# Reading an antibody interface on an ArnR1-like protein

A lone tryptophan marks this site on an ArnR1-like winged helix-turn-helix domain-containing protein. Around it lie helices bearing lysines, glutamates and leucines, along with some strand and loop residues. The binder is an antibody Fv, numbered sequentially along each chain. Every structure and binding change here is computed, and none is measured.

Target sequence: MAKKYKSWELYMCLALNRLVMELDLDLYQGGLEEKLDEILAKKDAKLPKSEISYEIKSNHQMTNKILSKLEELGLIKIEFEDPSYNISITKEGVLYIRKYNEFYISMYEDIIKDHYKFRQIPAWFRTK

Starting binder: VH: QVQLKESGPGLVQPSQTLSLTCTVSGFSLTSYVVNWVRQATGRGLEWMGGVKINGNTSYNSALKSRLTITRDTSKSQVFLKMHSLQSEDTATYYCARTPVGLFDFNFALEAWGQGTTVTVSS VL: DIQMTQSPASLSASLGETVTIECRASEDIDDDLAWYQQKPGKSPQLLIYNADNLETGVPSRFSGSGSGTQYSLKINSLQSEDVASYFCQHREFPLYTFGGGTKLELK

Each trial mutates the running best and is compared with it.

## Trial 1

Imagine the starting binder with heavy-chain I to L at position 53 and V to S at position 100, plus light-chain D to I at position 30 and D to E at position 32. How would its affinity compare?

Result: Predicted affinity is comparable, so the start remains the running best. Light-chain I30 gives up aspartate's salt bridge to target K65 and rests against target Q61 and M62, while the longer light-chain E32 forms its own bridge to K65. Both heavy-chain positions loosen their hold on target L73. Gains and losses may cancel.

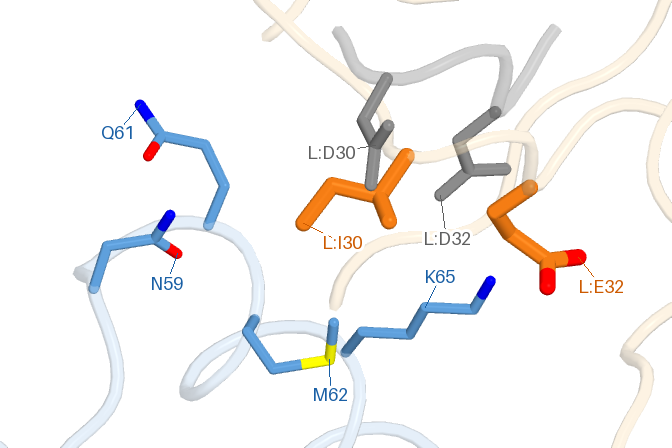
Light-chain D to I at position 30 and D to E at position 32 near target Q61, M62 and K65, with old side chains gray, new ones orange and target residues blue. In every panel, a dashed line is a polar contact in that particular model; the text counts only contacts that most of the models share.

## Trial 2

Does heavy-chain I to L at position 53, alone, hurt binding?

Result: No, it is predicted to help, and this becomes the running best. Like isoleucine, this CDR-H2 leucine lies against target L73, but it adds a backbone-to-backbone hydrogen bond with target E72. Moving the branch away from the backbone may let the loop settle closer.

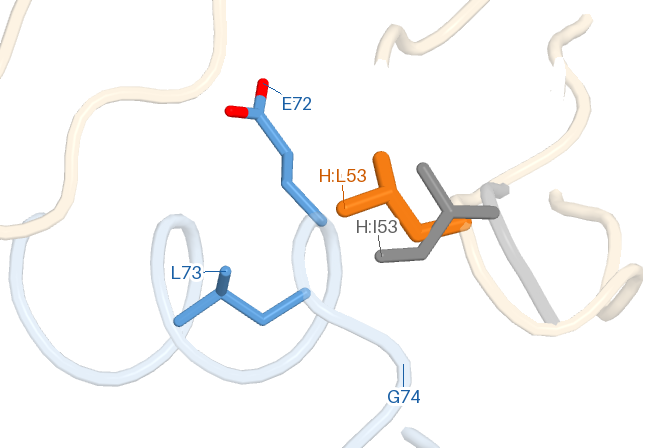
Heavy-chain I to L at position 53 beside target E72, L73 and G74.

## Trial 3

Up, down or flat: binding after heavy-chain T to Y at position 98 and F to P at position 105?

Result: Far down in the prediction, with no reliable placement of the binder. Both positions are in CDR-H3, where T98 grazes target E72 and F105 covers target W8, M62, K65, I66 and K69. Tyrosine could crowd the loop and proline could distort it.

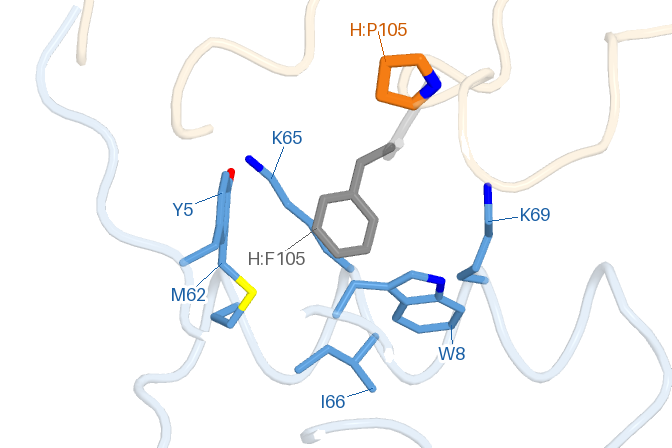
Heavy-chain F to P at position 105, overlaid on the earlier pose near target W8, M62 and I66.

## Trial 4

How would binding shift with heavy-chain K to A at position 52, P to Y at position 99, V to T at position 100 and L to I at position 102?

Result: It is predicted to strengthen, and the running best takes all four mutations. I102 keeps leucine's contact with target L73 and now also leans on target W8. A52 still meets target E72 but leaves E71, while Y99 and T100 make only faint contact. Better cover of the tryptophan may contribute, though no mutation is isolated.

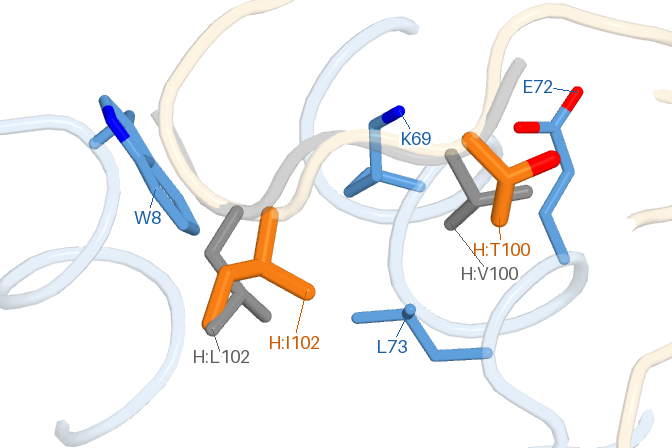
Heavy-chain L to I at position 102 and V to T at position 100 near target W8, K69 and L73.

## Trial 5

Is the binder less effective with heavy-chain L to I at position 53, F to L at position 103 and F to L at position 107, plus light-chain F to Y at position 93?

Result: Yes, it is predicted to be far less effective, and its pose is uncertain. This undoes the gain of trial 2 and removes rings that lie against target W8 and the target helix carrying K65 to E72. It also brings a hydroxyl toward target L67, I78 and Y85, a largely nonpolar patch.

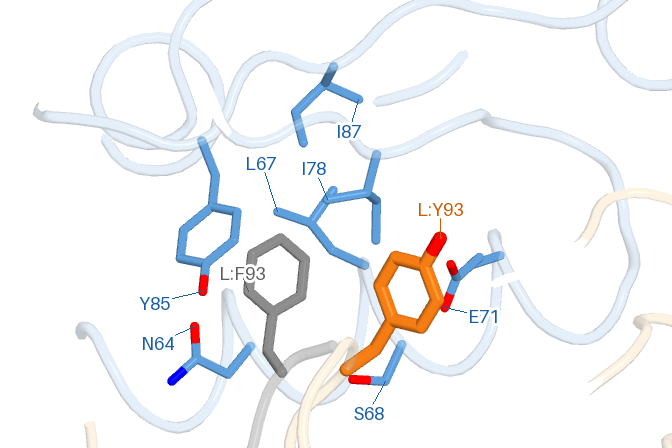
Light-chain F to Y at position 93, overlaid on the earlier pose near target L67, I78 and Y85.

## Trial 6

Imagine the running best with only heavy-chain F to P at position 105. How would its affinity compare?

Result: Predicted affinity is far lower, and no trustworthy complex emerges. Proline probably cannot span target W8, M62, K65 and I66 as phenylalanine does, and it restricts the backbone. This mutation could by itself account for trial 3.

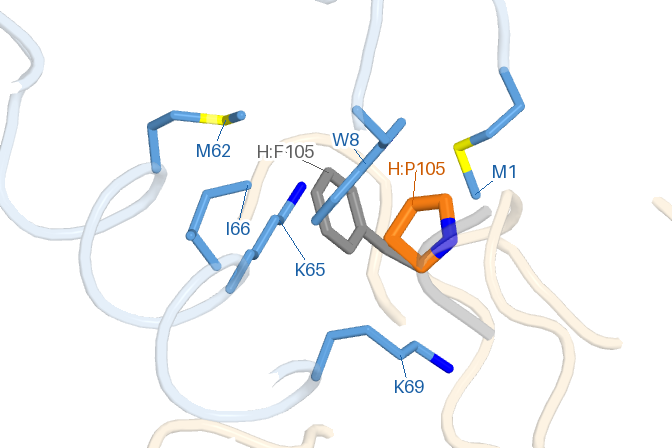
Heavy-chain F to P at position 105 near target W8, M62, K65 and I66.

## Trial 7

Do heavy-chain V to Y at position 33 and F to L at position 105 hurt binding?

Result: No, the pair is predicted to help and joins the running best. L105 keeps phenylalanine's contacts and also reaches target K69, suggesting that a flexible hydrophobic side chain suits this patch. In CDR-H1, Y33 rests on target E72 as valine does. Elsewhere, heavy-chain S58 gains a hydrogen bond to target E71.

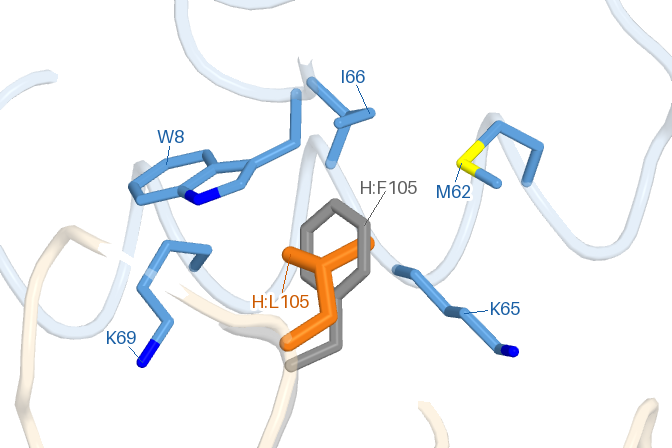
Heavy-chain F to L at position 105 among target W8, M62, K65, I66 and K69.

## Trial 8

Up, down or flat: binding after heavy-chain Y to I at position 33 and D to G at position 104?

Result: Down, as modelled. I33 adds target L73 to its E72 contact, and G104 forms a backbone hydrogen bond to target E9, where aspartate only skims W8 and K69. However, the binder shifts, and heavy-chain L53 and N54 lose their hydrogen bonds to the backbone of target E72 and G74. That displacement may outweigh the new contacts.

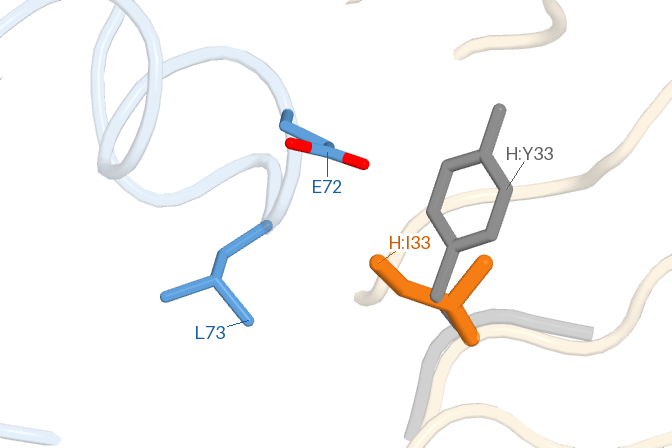
Heavy-chain Y to I at position 33 near target E72 and L73, with the old binder overlaid on the new pose.

## Trial 9

How would binding shift with heavy-chain L to R at position 53 and G to Q at position 101, plus light-chain E to Q at position 92 and F to R at position 93?

Result: It is predicted to weaken sharply, leaving the pose unresolved. Charged arginines replace hydrophobic residues that meet target L73 and I78. Light-chain Q92 lacks the charge for a salt bridge to target K49, and heavy-chain Q101 adds bulk where the backbone bonds to target K69. Any of these could be responsible.

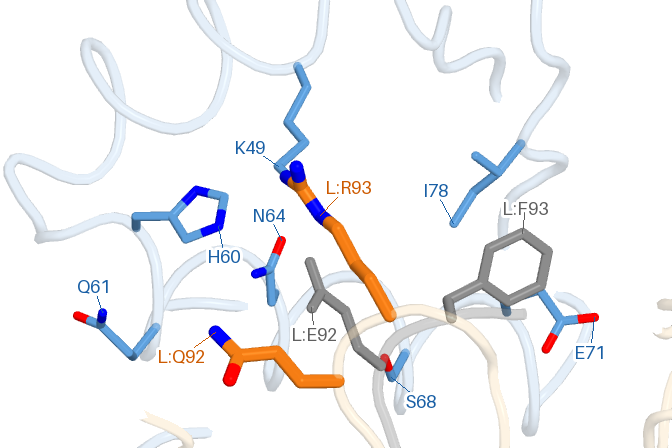
Light-chain F to R at position 93 and E to Q at position 92, overlaid on the earlier pose near target K49, N64 and I78.

## Trial 10

Is the binder less effective with heavy-chain T to I at position 100 and L to F at position 105, plus light-chain E to D at position 92 and F to Y at position 93?

Result: Yes, far less in the prediction, and no dependable pose is found. Heavy-chain T100 has little contact to lose, and earlier designs accommodate F105. The shorter light-chain D92 may miss target K49. Light-chain Y93 recurs from trial 5, making it a suspect, though it is never tested alone.

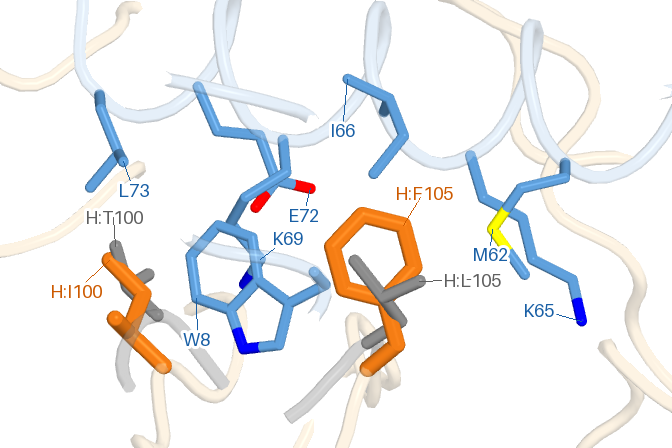
Heavy-chain L to F at position 105 and T to I at position 100, overlaid on the earlier pose near target W8, K69 and L73.

## Trial 11

Imagine heavy-chain N to I at position 56, I to M at position 102, D to S at position 104 and L to W at position 105. How would affinity compare?

Result: Predicted affinity is lower. I56 makes firmer contact with target K77 and T90, and S104 gains a backbone hydrogen bond to target K69. But M102 lets go of target W8, and W105 loses leucine's contacts with target M62 and K69. Tryptophan may be too bulky to sit well there.

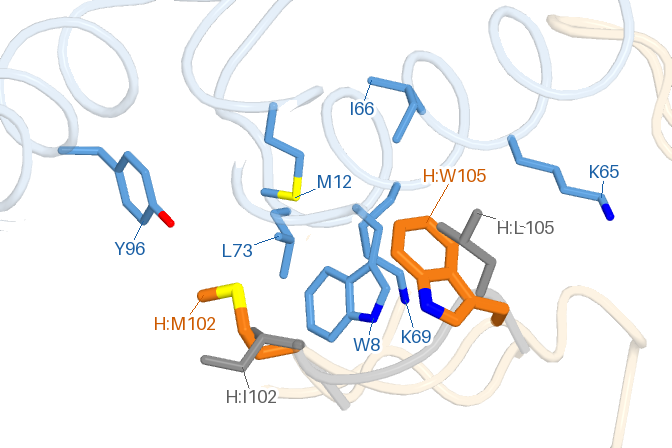
Heavy-chain L to W at position 105 and I to M at position 102 near target W8, I66 and L73.

## Trial 12

Do heavy-chain Y to N at position 33, L to V at position 105 and F to W at position 107, plus light-chain D to S at position 28, hurt binding?

Result: Yes, the predicted loss is large, and the binder cannot be placed reliably. Heavy-chain N33 offers target E72 less surface, V105 may fall short of target W8 and I66, and W107 may crowd target S68 and K69. Light-chain D28 only brushes target Q61, so seems a less likely cause.

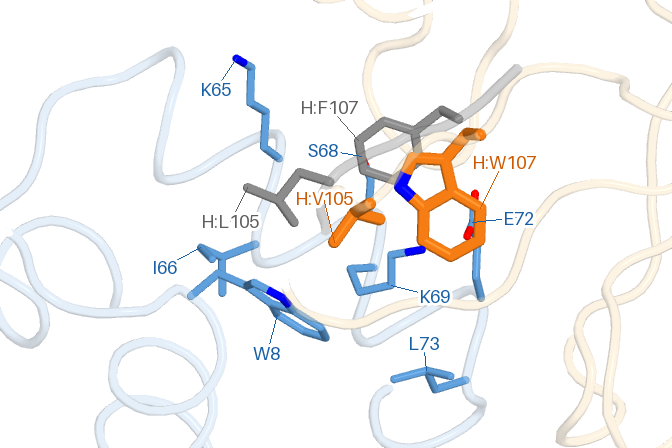
Heavy-chain L to V at position 105 and F to W at position 107, overlaid on the earlier pose near target W8, S68 and K69.

## Trial 13

Up, down or flat: binding after heavy-chain Y to R at position 33, L to W at position 53, N to L at position 54 and N to S at position 56?

Result: Far down in the prediction, without a credible pose. L54 cannot make asparagine's side-chain hydrogen bonds to target G74 and E92, and W53 may be too large beside target L73. Whatever attraction R33 has for target E72 does not rescue the combination.

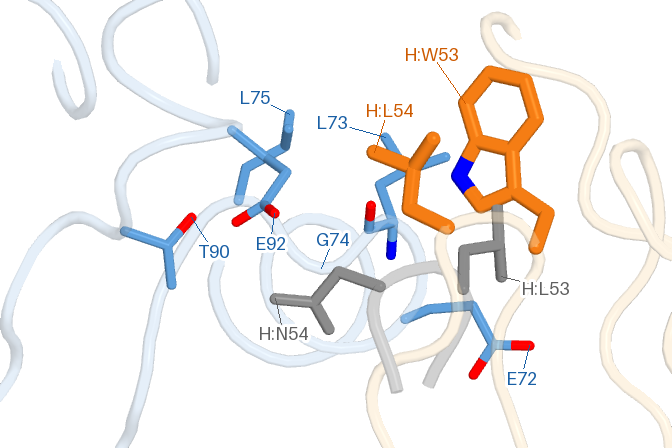
Heavy-chain N to L at position 54 and L to W at position 53 near target L73, G74 and E92.

## Trial 14

How would binding shift with heavy-chain T to S at position 98?

Result: It is predicted to weaken. Both residues only graze target E72 and no contact is lost, so the contacts do not explain this. Threonine's methyl group may help support CDR-H3.

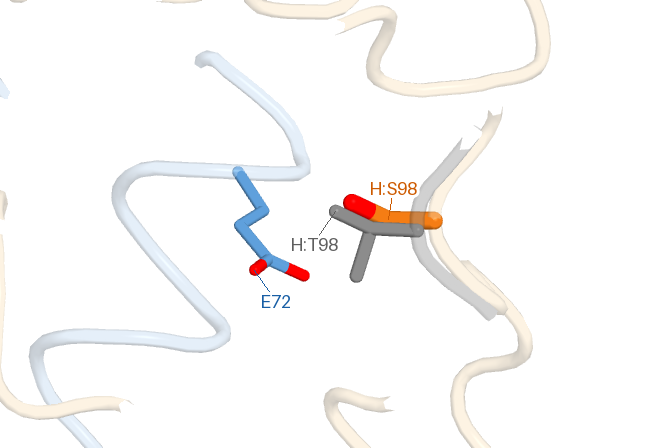
Heavy-chain T to S at position 98 near target E72.

## Trial 15

Is the binder less effective with light-chain F to L at position 93 and P to T at position 94?

Result: No, it is predicted to be more effective and becomes the running best. In CDR-L3, L93 keeps contact with target I78 and a backbone hydrogen bond to target S68, while reaching target N64, L67 and Y85. T94 meets target E71 and I78, whereas proline only skims Y85. Together they seem to fit this helix-and-strand patch better.

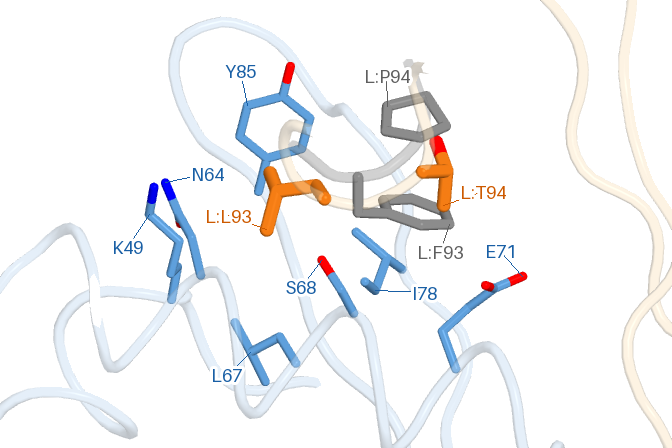
Light-chain F to L at position 93 and P to T at position 94 near target L67, E71, I78 and Y85.

## Trial 16

Imagine heavy-chain S to R at position 58 and D to Y at position 104. How would affinity compare?

Result: Predicted affinity is roughly unchanged, so neither mutation is kept. R58 replaces a hydrogen bond to target E71 with a salt bridge and also bonds to the backbone of target I78. Y104, like aspartate, stays peripheral. Hydrogen bonds lost from heavy-chain T100 and G101 may offset the gains.

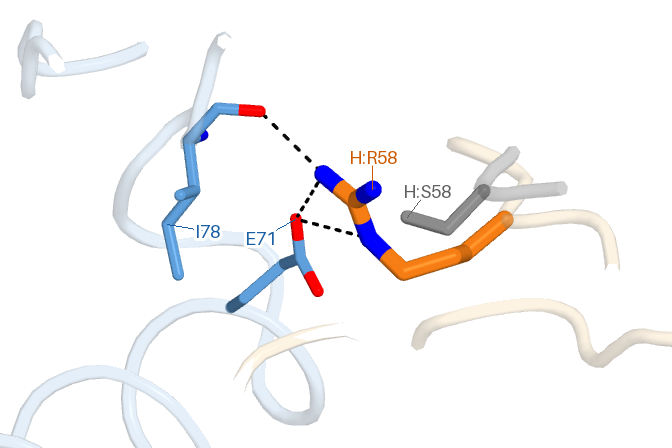
Heavy-chain S to R at position 58 beside target E71 and I78.

## Trial 17

Do heavy-chain Y to T at position 33, N to Y at position 54 and F to W at position 103, plus light-chain D to I at position 30, hurt binding?

Result: Yes, the predicted drop is large. Heavy-chain T33 gains a hydrogen bond to target E72, but Y54 loses those to target G74 and E92, and W103 loosens against target E9. Light-chain I30 forfeits salt bridges to target K3 and K65, this time without the substitute seen in trial 1. These polar losses are a plausible cause.

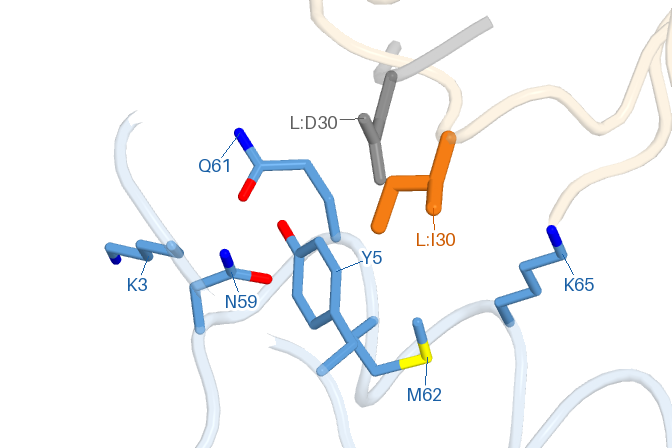
Light-chain D to I at position 30 near target K3, Y5, Q61 and K65.

## What this target wants

The best design comes from trial 15 and carries the mutations of trials 2, 4, 7 and 15. It is predicted to bind far better than the start, through a confidently modelled interface.

Final binder: VH: QVQLKESGPGLVQPSQTLSLTCTVSGFSLTSYYVNWVRQATGRGLEWMGGVALNGNTSYNSALKSRLTITRDTSKSQVFLKMHSLQSEDTATYYCARTYTGIFDLNFALEAWGQGTTVTVSS VL: DIQMTQSPASLSASLGETVTIECRASEDIDDDLAWYQQKPGKSPQLLIYNADNLETGVPSRFSGSGSGTQYSLKINSLQSEDVASYFCQHRELTLYTFGGGTKLELK

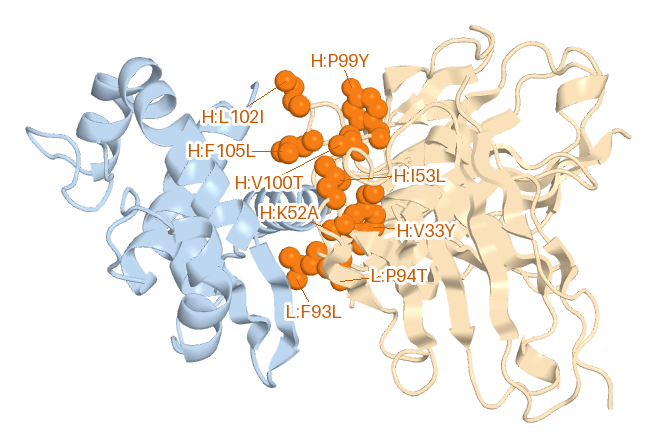
The final complex, with the target pale blue, the binder pale orange and side chains that differ from the start as orange spheres.

The predictions favor medium-sized hydrophobic side chains at three places: heavy-chain L105 against target W8, M62 and I66, heavy-chain L53 against target L73, and light-chain L93 against target L67, I78 and Y85. Only L53 shows its benefit in isolation. Heavy-chain Y33 and F107 add aromatic cover along the target helix from K65 to E72.

Around these, the favored designs keep matched polar partners: light-chain D30 for target K3 and K65, light-chain R91 for target E71 and E72, and heavy-chain N54 for target G74 and E92.

The predictions argue most directly against proline at heavy-chain position 105 and serine at heavy-chain position 98. Less certainly, because these mutations come in groups, they disfavor tryptophan at heavy-chain positions 53, 105 and 107, tyrosine or arginine at light-chain position 93, and replacing heavy-chain N54.